Editing an antibody Fv against ribonuclease VapC

The starting design was an antibody Fv, made of heavy-chain (HC) and light-chain (LC) variable domains, and its target was ribonuclease VapC from Chromatiales. All structures and binding outcomes described here were computed, and none was measured.

Target sequence: MIFLDASAIIYLFEGDVEAQAAVRRALTELYTPGPSSPLAVSALSRLECRIRPLREGNTALLKRYDAFFMDPGLEVITLDTSVIDRAAELRAHQRLRTPHALQAVSLLVANDRGHFVTGGKDFAAVPGLRVRCLWDQK

Starting design: VH: EVQLVESGGGLVQPGGSLKLSCAASGFTFSNHNMNWVRQAPGKGLEWVARIFIWNILGDTYYADSVKDRFTISRDDSKNTAYLQMNNLKTEDTAVYYCARNPDVKTRTLDYWGQGTLVTVSS VL: QTVVTQEPSLTVSPGGTVTLTCGSSTGAVTTGNHANWVQQKPGQAPRGLIGSTSNRFSGTPARFSGSLLGGKAALTLSGVQPEDEAEYYCLLGFDEILVFGGGTKLTVL

Predicted complex (target, then binder):
Amino acid sequence: MIFLDASAIIYLFEGDVEAQAAVRRALTELYTPGPSSPLAVSALSRLECRIRPLREGNTALLKRYDAFFMDPGLEVITLDTSVIDRAAELRAHQRLRTPHALQAVSLLVANDRGHFVTGGKDFAAVPGLRVRCLWDQK
Amino acid sequence: EVQLVESGGGLVQPGGSLKLSCAASGFTFSNHNMNWVRQAPGKGLEWVARIFIWNILGDTYYADSVKDRFTISRDDSKNTAYLQMNNLKTEDTAVYYCARNPDVKTRTLDYWGQGTLVTVSS
Amino acid sequence: QTVVTQEPSLTVSPGGTVTLTCGSSTGAVTTGNHANWVQQKPGQAPRGLIGSTSNRFSGTPARFSGSLLGGKAALTLSGVQPEDEAEYYCLLGFDEILVFGGGTKLTVL
Repeated sequence: MIFLDASAIIYLFEGDVEAQAAVRRALTELYTPGPSSPLAVSALSRLECRIRPLREGNTALLKRYDAFFMDPGLEVITLDTSVIDRAAELRAHQRLRTPHALQAVSLLVANDRGHFVTGGKDFAAVPGLRVRCLWDQK
Repeated sequence: EVQLVESGGGLVQPGGSLKLSCAASGFTFSNHNMNWVRQAPGKGLEWVARIFIWNILGDTYYADSVKDRFTISRDDSKNTAYLQMNNLKTEDTAVYYCARNPDVKTRTLDYWGQGTLVTVSS
Repeated sequence: QTVVTQEPSLTVSPGGTVTLTCGSSTGAVTTGNHANWVQQKPGQAPRGLIGSTSNRFSGTPARFSGSLLGGKAALTLSGVQPEDEAEYYCLLGFDEILVFGGGTKLTVL
């Protein structure tokens, strides 16, 4: 499983050529052949990706995000009780903001061997999280 | 036992449209990038388009000669690649082959179909 | 406009050795161009022989070898057989775009 947090999705849709290339390079390097290598996101990312386009009235970008999150090939991980409870535990013991905790735990609950792709810097301290940092590999 | 079978070719007038299909078997289709290559009568090979394993990301690439007229797509549930050809021109007359990449990083083509003929003529 | 250049035709005797070359208008061919050699016999679909410069695909006879030579991709046939008479295309990658050469017609006499 390759998981994109909200920042990685924003890199793909709204980033410059270098940001988009960084995500695509990460996806290519992390890909393993097999029936269990889906692309996954948190349901929270639908919220986070849409805030700025809604504020700016960017209807074209909103349509692109809607098509992405509604695609049946994408695994969208819901914020159920198990994700929320584990994110609360993580936040109690780590200096993470709530969106970051929910993003990280969404992967860990769904697949503890998955790869977490992010443009953020705060995820290195999350126990058991396999982090691929987009800013690390120009 | 790897097989690629193209279909959907035929005679069409200039400005018309066709959709080609490439049915795959004998391998895990979802693990391979897919390509279309064409060959005009008596001419060499021309690469047309390539699609990455996750079409949801829109990772499609085209030769300049077909850009904005042709669209490559895939349906992994049907083990099938497609080429939608719009605004066809007489110079698009060719045998169209589908071909696969052996892995996600390489741009090499190992297995080919038998081709389907597209004729664009008044 | 990127052009990939091959010899238009070559002739070799049975049992002989021949080398086909593949050059790029952008400069020297490197491993990053993923040189791919494709065989096409008259009236038949193309067949991949060699990818990634030197890797023989399954079913490619050992008499076919790929290399880089003098800033070009090269396909060497050692101990040529009559059934090797075909057209040979070189395919090079330039980032996400692929470009075929014009093909080399190999005659075995």

Residues are numbered sequentially along each chain, not by an antibody scheme. At the start, the Fv met the target through its heavy-chain loops. In CDR-H2, HC I53, W54, I56 and L57 lay against a largely hydrophobic surface that included target L27, Y31, L39 and F68, while HC D59 formed a salt bridge with target R24. HC N31 in CDR-H1 reached target Y31 and P33, and in CDR-H3, HC V104 and K105 touched target Y31 and T28, respectively.

Variant 1. HC I56->A shortened a CDR-H2 isoleucine that touched target L39, F68, D71 and L74. The variant was predicted to bind more tightly and became the current lead. Alanine still touched target F68 and D71, and both its backbone and neighbouring HC N55 now hydrogen-bonded to that aspartate. HC V104 also gained contact with target T28. The smaller side chain probably let the loop settle where these polar bonds could form.

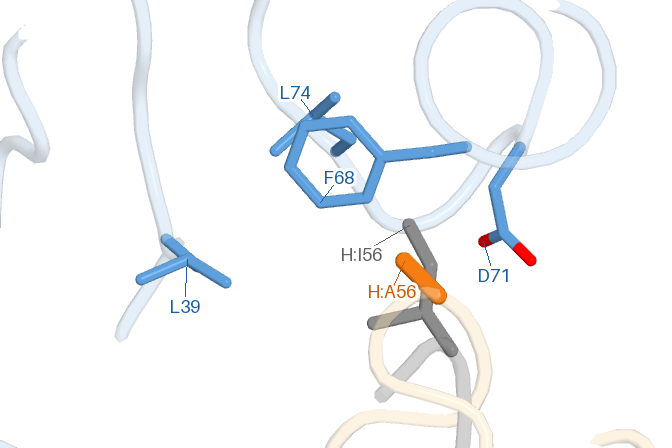
HC I56->A beside target L39, F68, D71 and L74, with the old side chain in gray, the new one in orange and target residues in blue. Dashes in these pictures mark polar contacts in a single prediction; some don't hold up in repeat predictions, and the text doesn't count them.

Variant 2. HC N31->Y replaced an asparagine that, in the current lead, touched target Y31 and P33 and hydrogen-bonded to target Y31 and the G34 backbone. The edit was predicted to diminish binding sharply and was dropped. No reliable bound structure emerged, so the cause is uncertain, but an aromatic ring may have been too large to fit against this target loop.

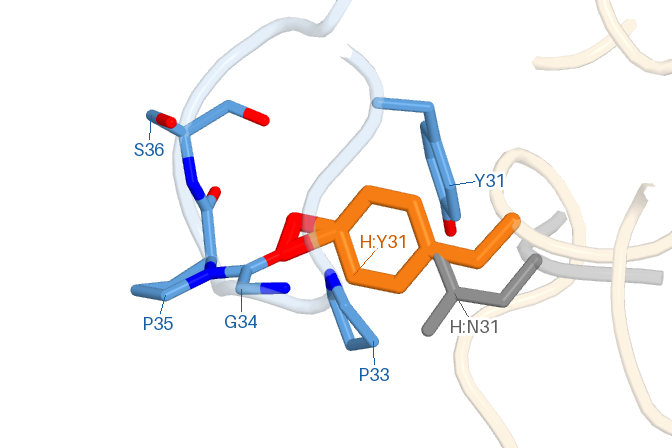
HC N31->Y beside target Y31, P33, G34, P35 and S36.

Variant 3. HC A56->S added a hydroxyl to the alanine resting against target F68 and D71. This variant was predicted to bind more weakly, so alanine stayed. The complex could not be modelled with confidence. Because serine is nearly as small as alanine, polarity is a plausible cause: a hydroxyl beside a phenyl ring may lose its water without finding another partner.

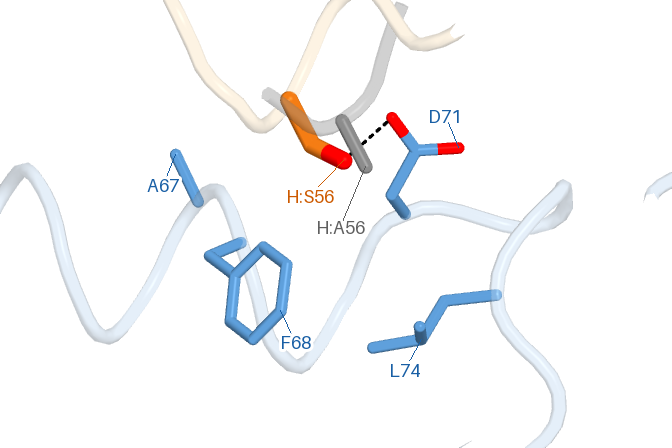
HC A56->S with target A67, F68, D71 and L74.

Variant 4. In CDR-H3, HC K105->G removed a side chain that lay against target T28. The edit was predicted to diminish binding and was not kept. The Fv's placement was too uncertain to reveal new contacts. Glycine may have cost both the packing that lysine's long carbon chain offers and some of the loop's stiffness.

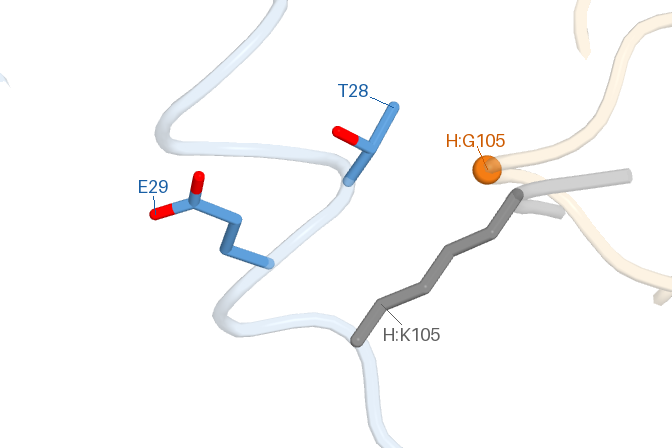
HC K105->G near target T28 and E29.

Variant 5. HC L109->F put an aromatic ring at a CDR-H3 position where leucine had no persistent contact with the target. The variant was predicted to bind about as tightly as the current lead, which was retained. Phenylalanine did not engage the target either, which probably explains the indifference. A contact between HC F52 and target T28 disappeared without evident cost.

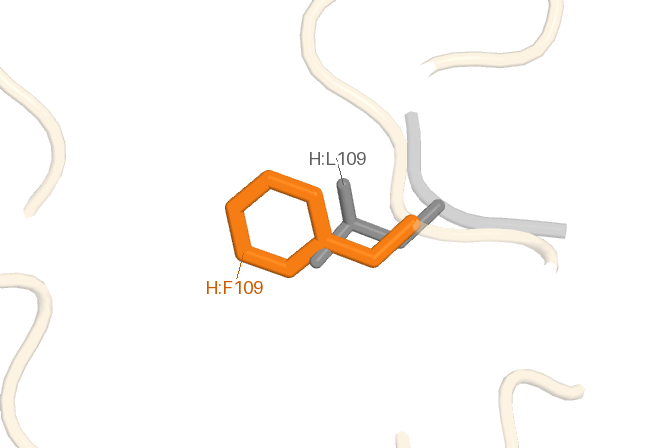
HC L109->F, with no target residue near enough to be drawn.

Variant 6. HC N31->D exchanged an amide for a carboxylate where asparagine touched target P33 and hydrogen-bonded to target Y31 and the G34 backbone. Predicted to boost binding, the edit joined HC I56->A in the current lead. Aspartate kept the hydrogen bond to target Y31 and the contact with P33 but lost the backbone bond, so the contacts alone do not explain the gain. One possibility is that a charged oxygen accepted the tyrosine's hydrogen bond more strongly.

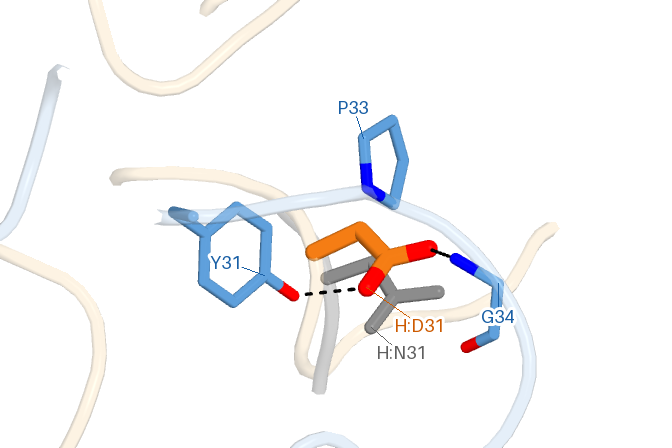
HC N31->D beside target Y31, P33 and G34.

Variant 7. HC A56->I restored the original isoleucine in place of the alanine that touched target F68 and bonded through its backbone to target D71. The variant was predicted to bind more weakly and was set aside. Isoleucine reached target L74 as well as F68 and D71, but the hydrogen bonds from its own backbone and from HC N55 were gone. This mirrored variant 1 and suggested that the extra bulk held the loop away from the aspartate.

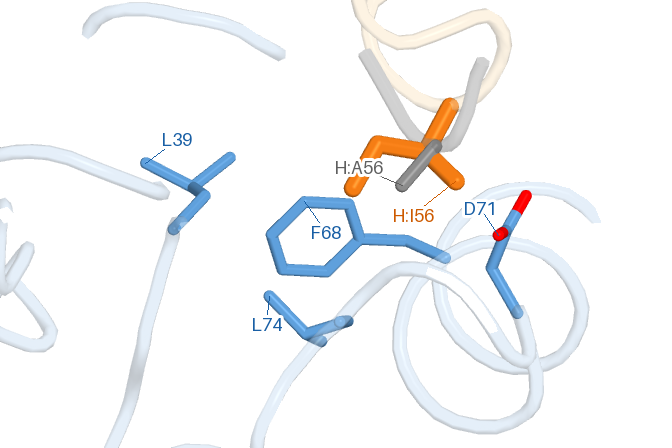
HC A56->I among target L39, F68, D71 and L74.

Variant 8. HC V104->W enlarged a CDR-H3 valine that sat against target T28 and Y31. The result was predicted to bind far more weakly, and valine was kept. There was no dependable model of the complex to inspect. Most likely the indole ring could not fit where the valine sat, at the junction of a target helix and the following loop.

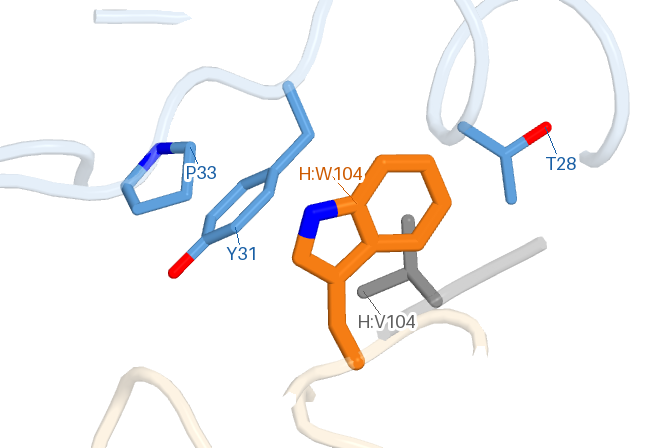
HC V104->W near target T28, Y31 and P33.

Variant 9. HC K105->Q placed a neutral amide where lysine leaned on target T28. This edit was predicted to diminish binding and was not carried forward. Glutamine hydrogen-bonded to the backbone of target T28 but lacked lysine's packing. Together with the glycine result, this suggested that lysine's long chain, or perhaps its charge, was worth more than a new hydrogen bond.

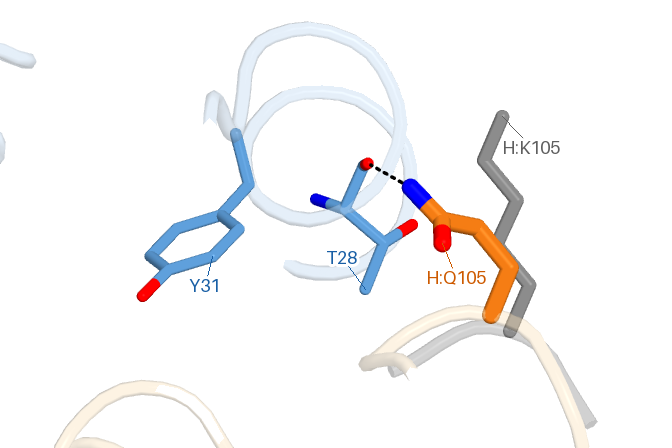
HC K105->Q beside target T28 and Y31.

Variant 10. HC A56->L put leucine in place of the alanine next to target F68 and D71. The variant was predicted to bind more weakly, leaving the current lead unchanged. Like isoleucine, leucine added contact with target L74, while its backbone and HC N55 lost their hydrogen bonds to target D71. Moving the side chain's branch farther from the backbone apparently did not make the bulk acceptable.

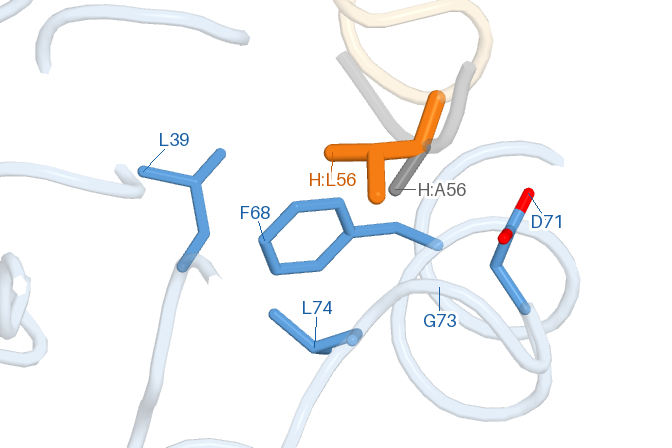
HC A56->L among target L39, F68, D71, G73 and L74.

Variant 11. HC W54->P replaced the CDR-H2 tryptophan that spread across target I2, L27, Y31 and L39. The edit was predicted to diminish binding greatly and was discarded. No trustworthy bound arrangement was found. Proline offers much less hydrophobic surface and also constrains the backbone, so lost packing, a distorted loop or both could have been responsible.

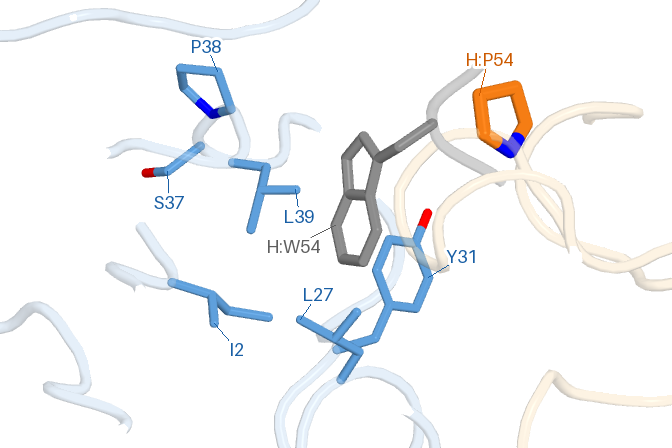
HC W54->P with target I2, L27, Y31, S37, P38 and L39.

Variant 12. HC L57->V shortened a CDR-H2 leucine that touched target L12 and L39 in the current lead. Predicted binding was essentially unchanged, and leucine stayed. Valine kept the contact with target L12 and met L27 instead of L39. Trading one leucine neighbour for another seemed to be an even exchange on this hydrophobic surface.

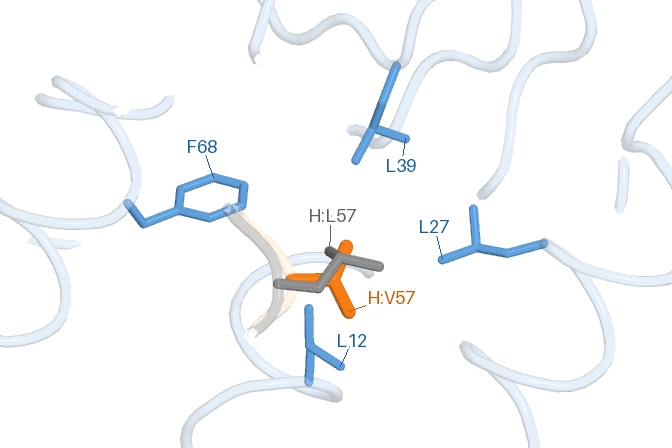
HC L57->V among target L12, L27, L39 and F68.

Variant 13. HC A56->V added two methyl groups to the alanine contacting target F68 and D71. The variant was predicted to bind more weakly and was not adopted. Valine touched the same residues, but neither its backbone nor HC N55 bonded to target D71, and HC W54 lost contact with target I2. With serine, valine, leucine and isoleucine all behind alanine, the position appeared to prefer a side chain both small and nonpolar.

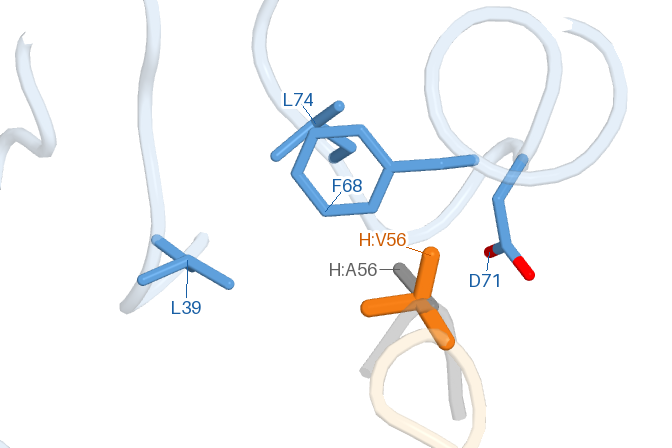
HC A56->V beside target L39, F68, D71 and L74.

Variant 14. HC D31->G removed the side chain that hydrogen-bonded to target Y31 and rested on target P33. The edit was predicted to diminish binding, so aspartate remained. Glycine only grazed target Y31. Elsewhere, HC L57 gained contact with target F68 and HC K105 with target E29, but these apparently did not make up for the lost hold on the target loop.

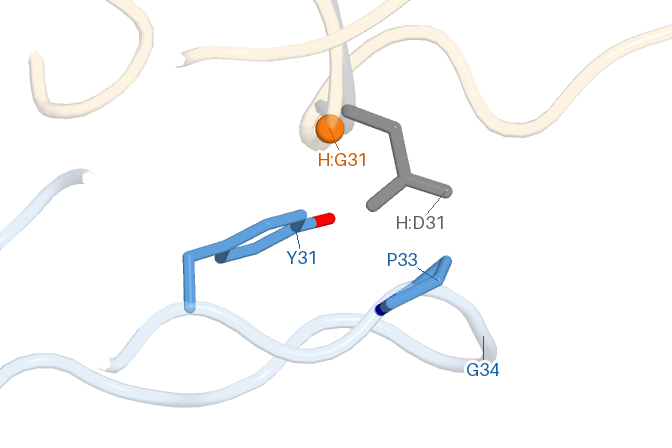
HC D31->G near target Y31, P33 and G34.

Variant 15. HC D59->W put a large aromatic residue in place of the CDR-H2 aspartate that lay against target R24 and formed a salt bridge with it. The variant was predicted to bind far more tightly and became the current lead. Tryptophan covered target L12, V23, R24 and L27, all in helices, and the arginine gained a salt bridge with LC D95 in CDR-L3. HC F52 gained contact with target R24 and HC W54 with target T28, although HC W54 lost target I2 and HC N55 lost its bond to target D71. The gain probably came from burying more hydrophobic surface while the light chain satisfied the arginine's charge.

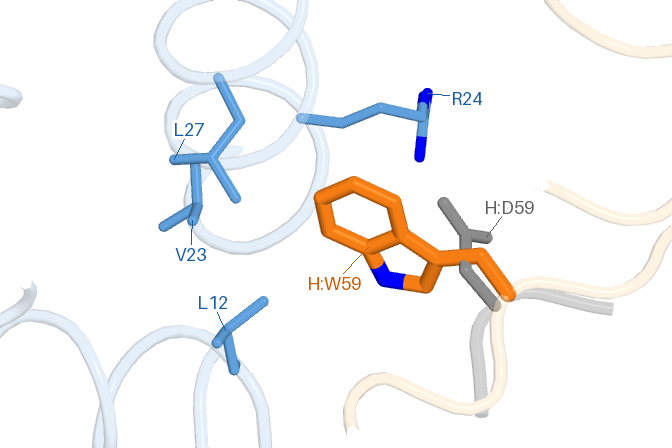
HC D59->W with target L12, V23, R24 and L27.

Variant 16. HC V104->T swapped a methyl for a hydroxyl on the valine touching target T28 and Y31. This was predicted to diminish binding, and valine was retained. Threonine kept those contacts and added a hydrogen bond to the backbone of target T28, so the contacts do not account for the loss. The new bond may not have repaid the cost of stripping water from the hydroxyl.

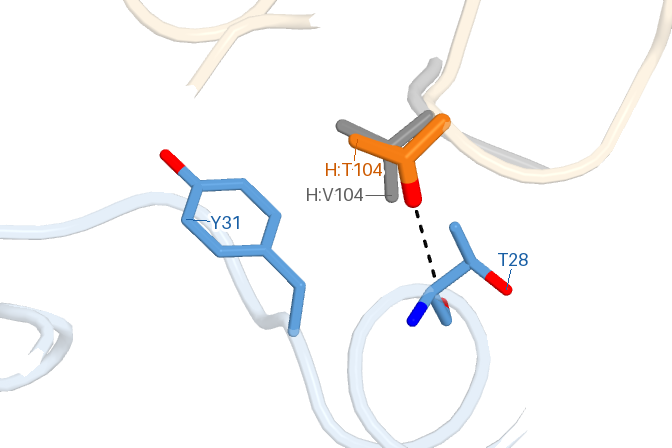
HC V104->T beside target T28 and Y31.

The best design overall was variant 15, carrying HC N31->D/I56->A/D59->W. It was predicted to bind far more tightly than the starting design, and its interface was modelled with confidence.

Final design: VH: EVQLVESGGGLVQPGGSLKLSCAASGFTFSDHNMNWVRQAPGKGLEWVARIFIWNALGWTYYADSVKDRFTISRDDSKNTAYLQMNNLKTEDTAVYYCARNPDVKTRTLDYWGQGTLVTVSS VL: QTVVTQEPSLTVSPGGTVTLTCGSSTGAVTTGNHANWVQQKPGQAPRGLIGSTSNRFSGTPARFSGSLLGGKAALTLSGVQPEDEAEYYCLLGFDEILVFGGGTKLTVL

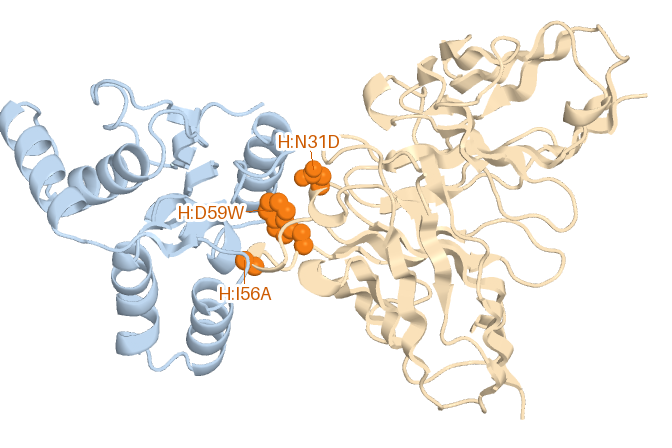
The whole final complex, with the target in pale blue, the binder in pale orange and the side chains that differ from the start as orange spheres.

Against this target, the predictions favored a hydrophobic CDR-H2 with bulk in specific places. Tryptophans at HC 54 and 59 covered the surface around target L27, HC 57 accepted leucine or valine, and HC 56 did best with a small, nonpolar alanine beside target F68 and D71. Around that core, they favored a short hydrogen-bond acceptor at HC 31, preferably aspartate, a compact nonpolar valine at HC 104 and a long lysine at HC 105. In the final model, target R24 formed salt bridges with LC D95 and E96 and a hydrogen bond with framework residue HC Y61, so it had polar partners without an acid at HC 59.

The predictions argued against larger or polar side chains at HC 56 and 104, tyrosine or glycine at HC 31, glycine or glutamine at HC 105, and proline at HC 54. They also cautioned against judging an edit by a new hydrogen bond alone: those made to the backbone of target T28 from HC 104 and 105 both came with weaker predicted binding.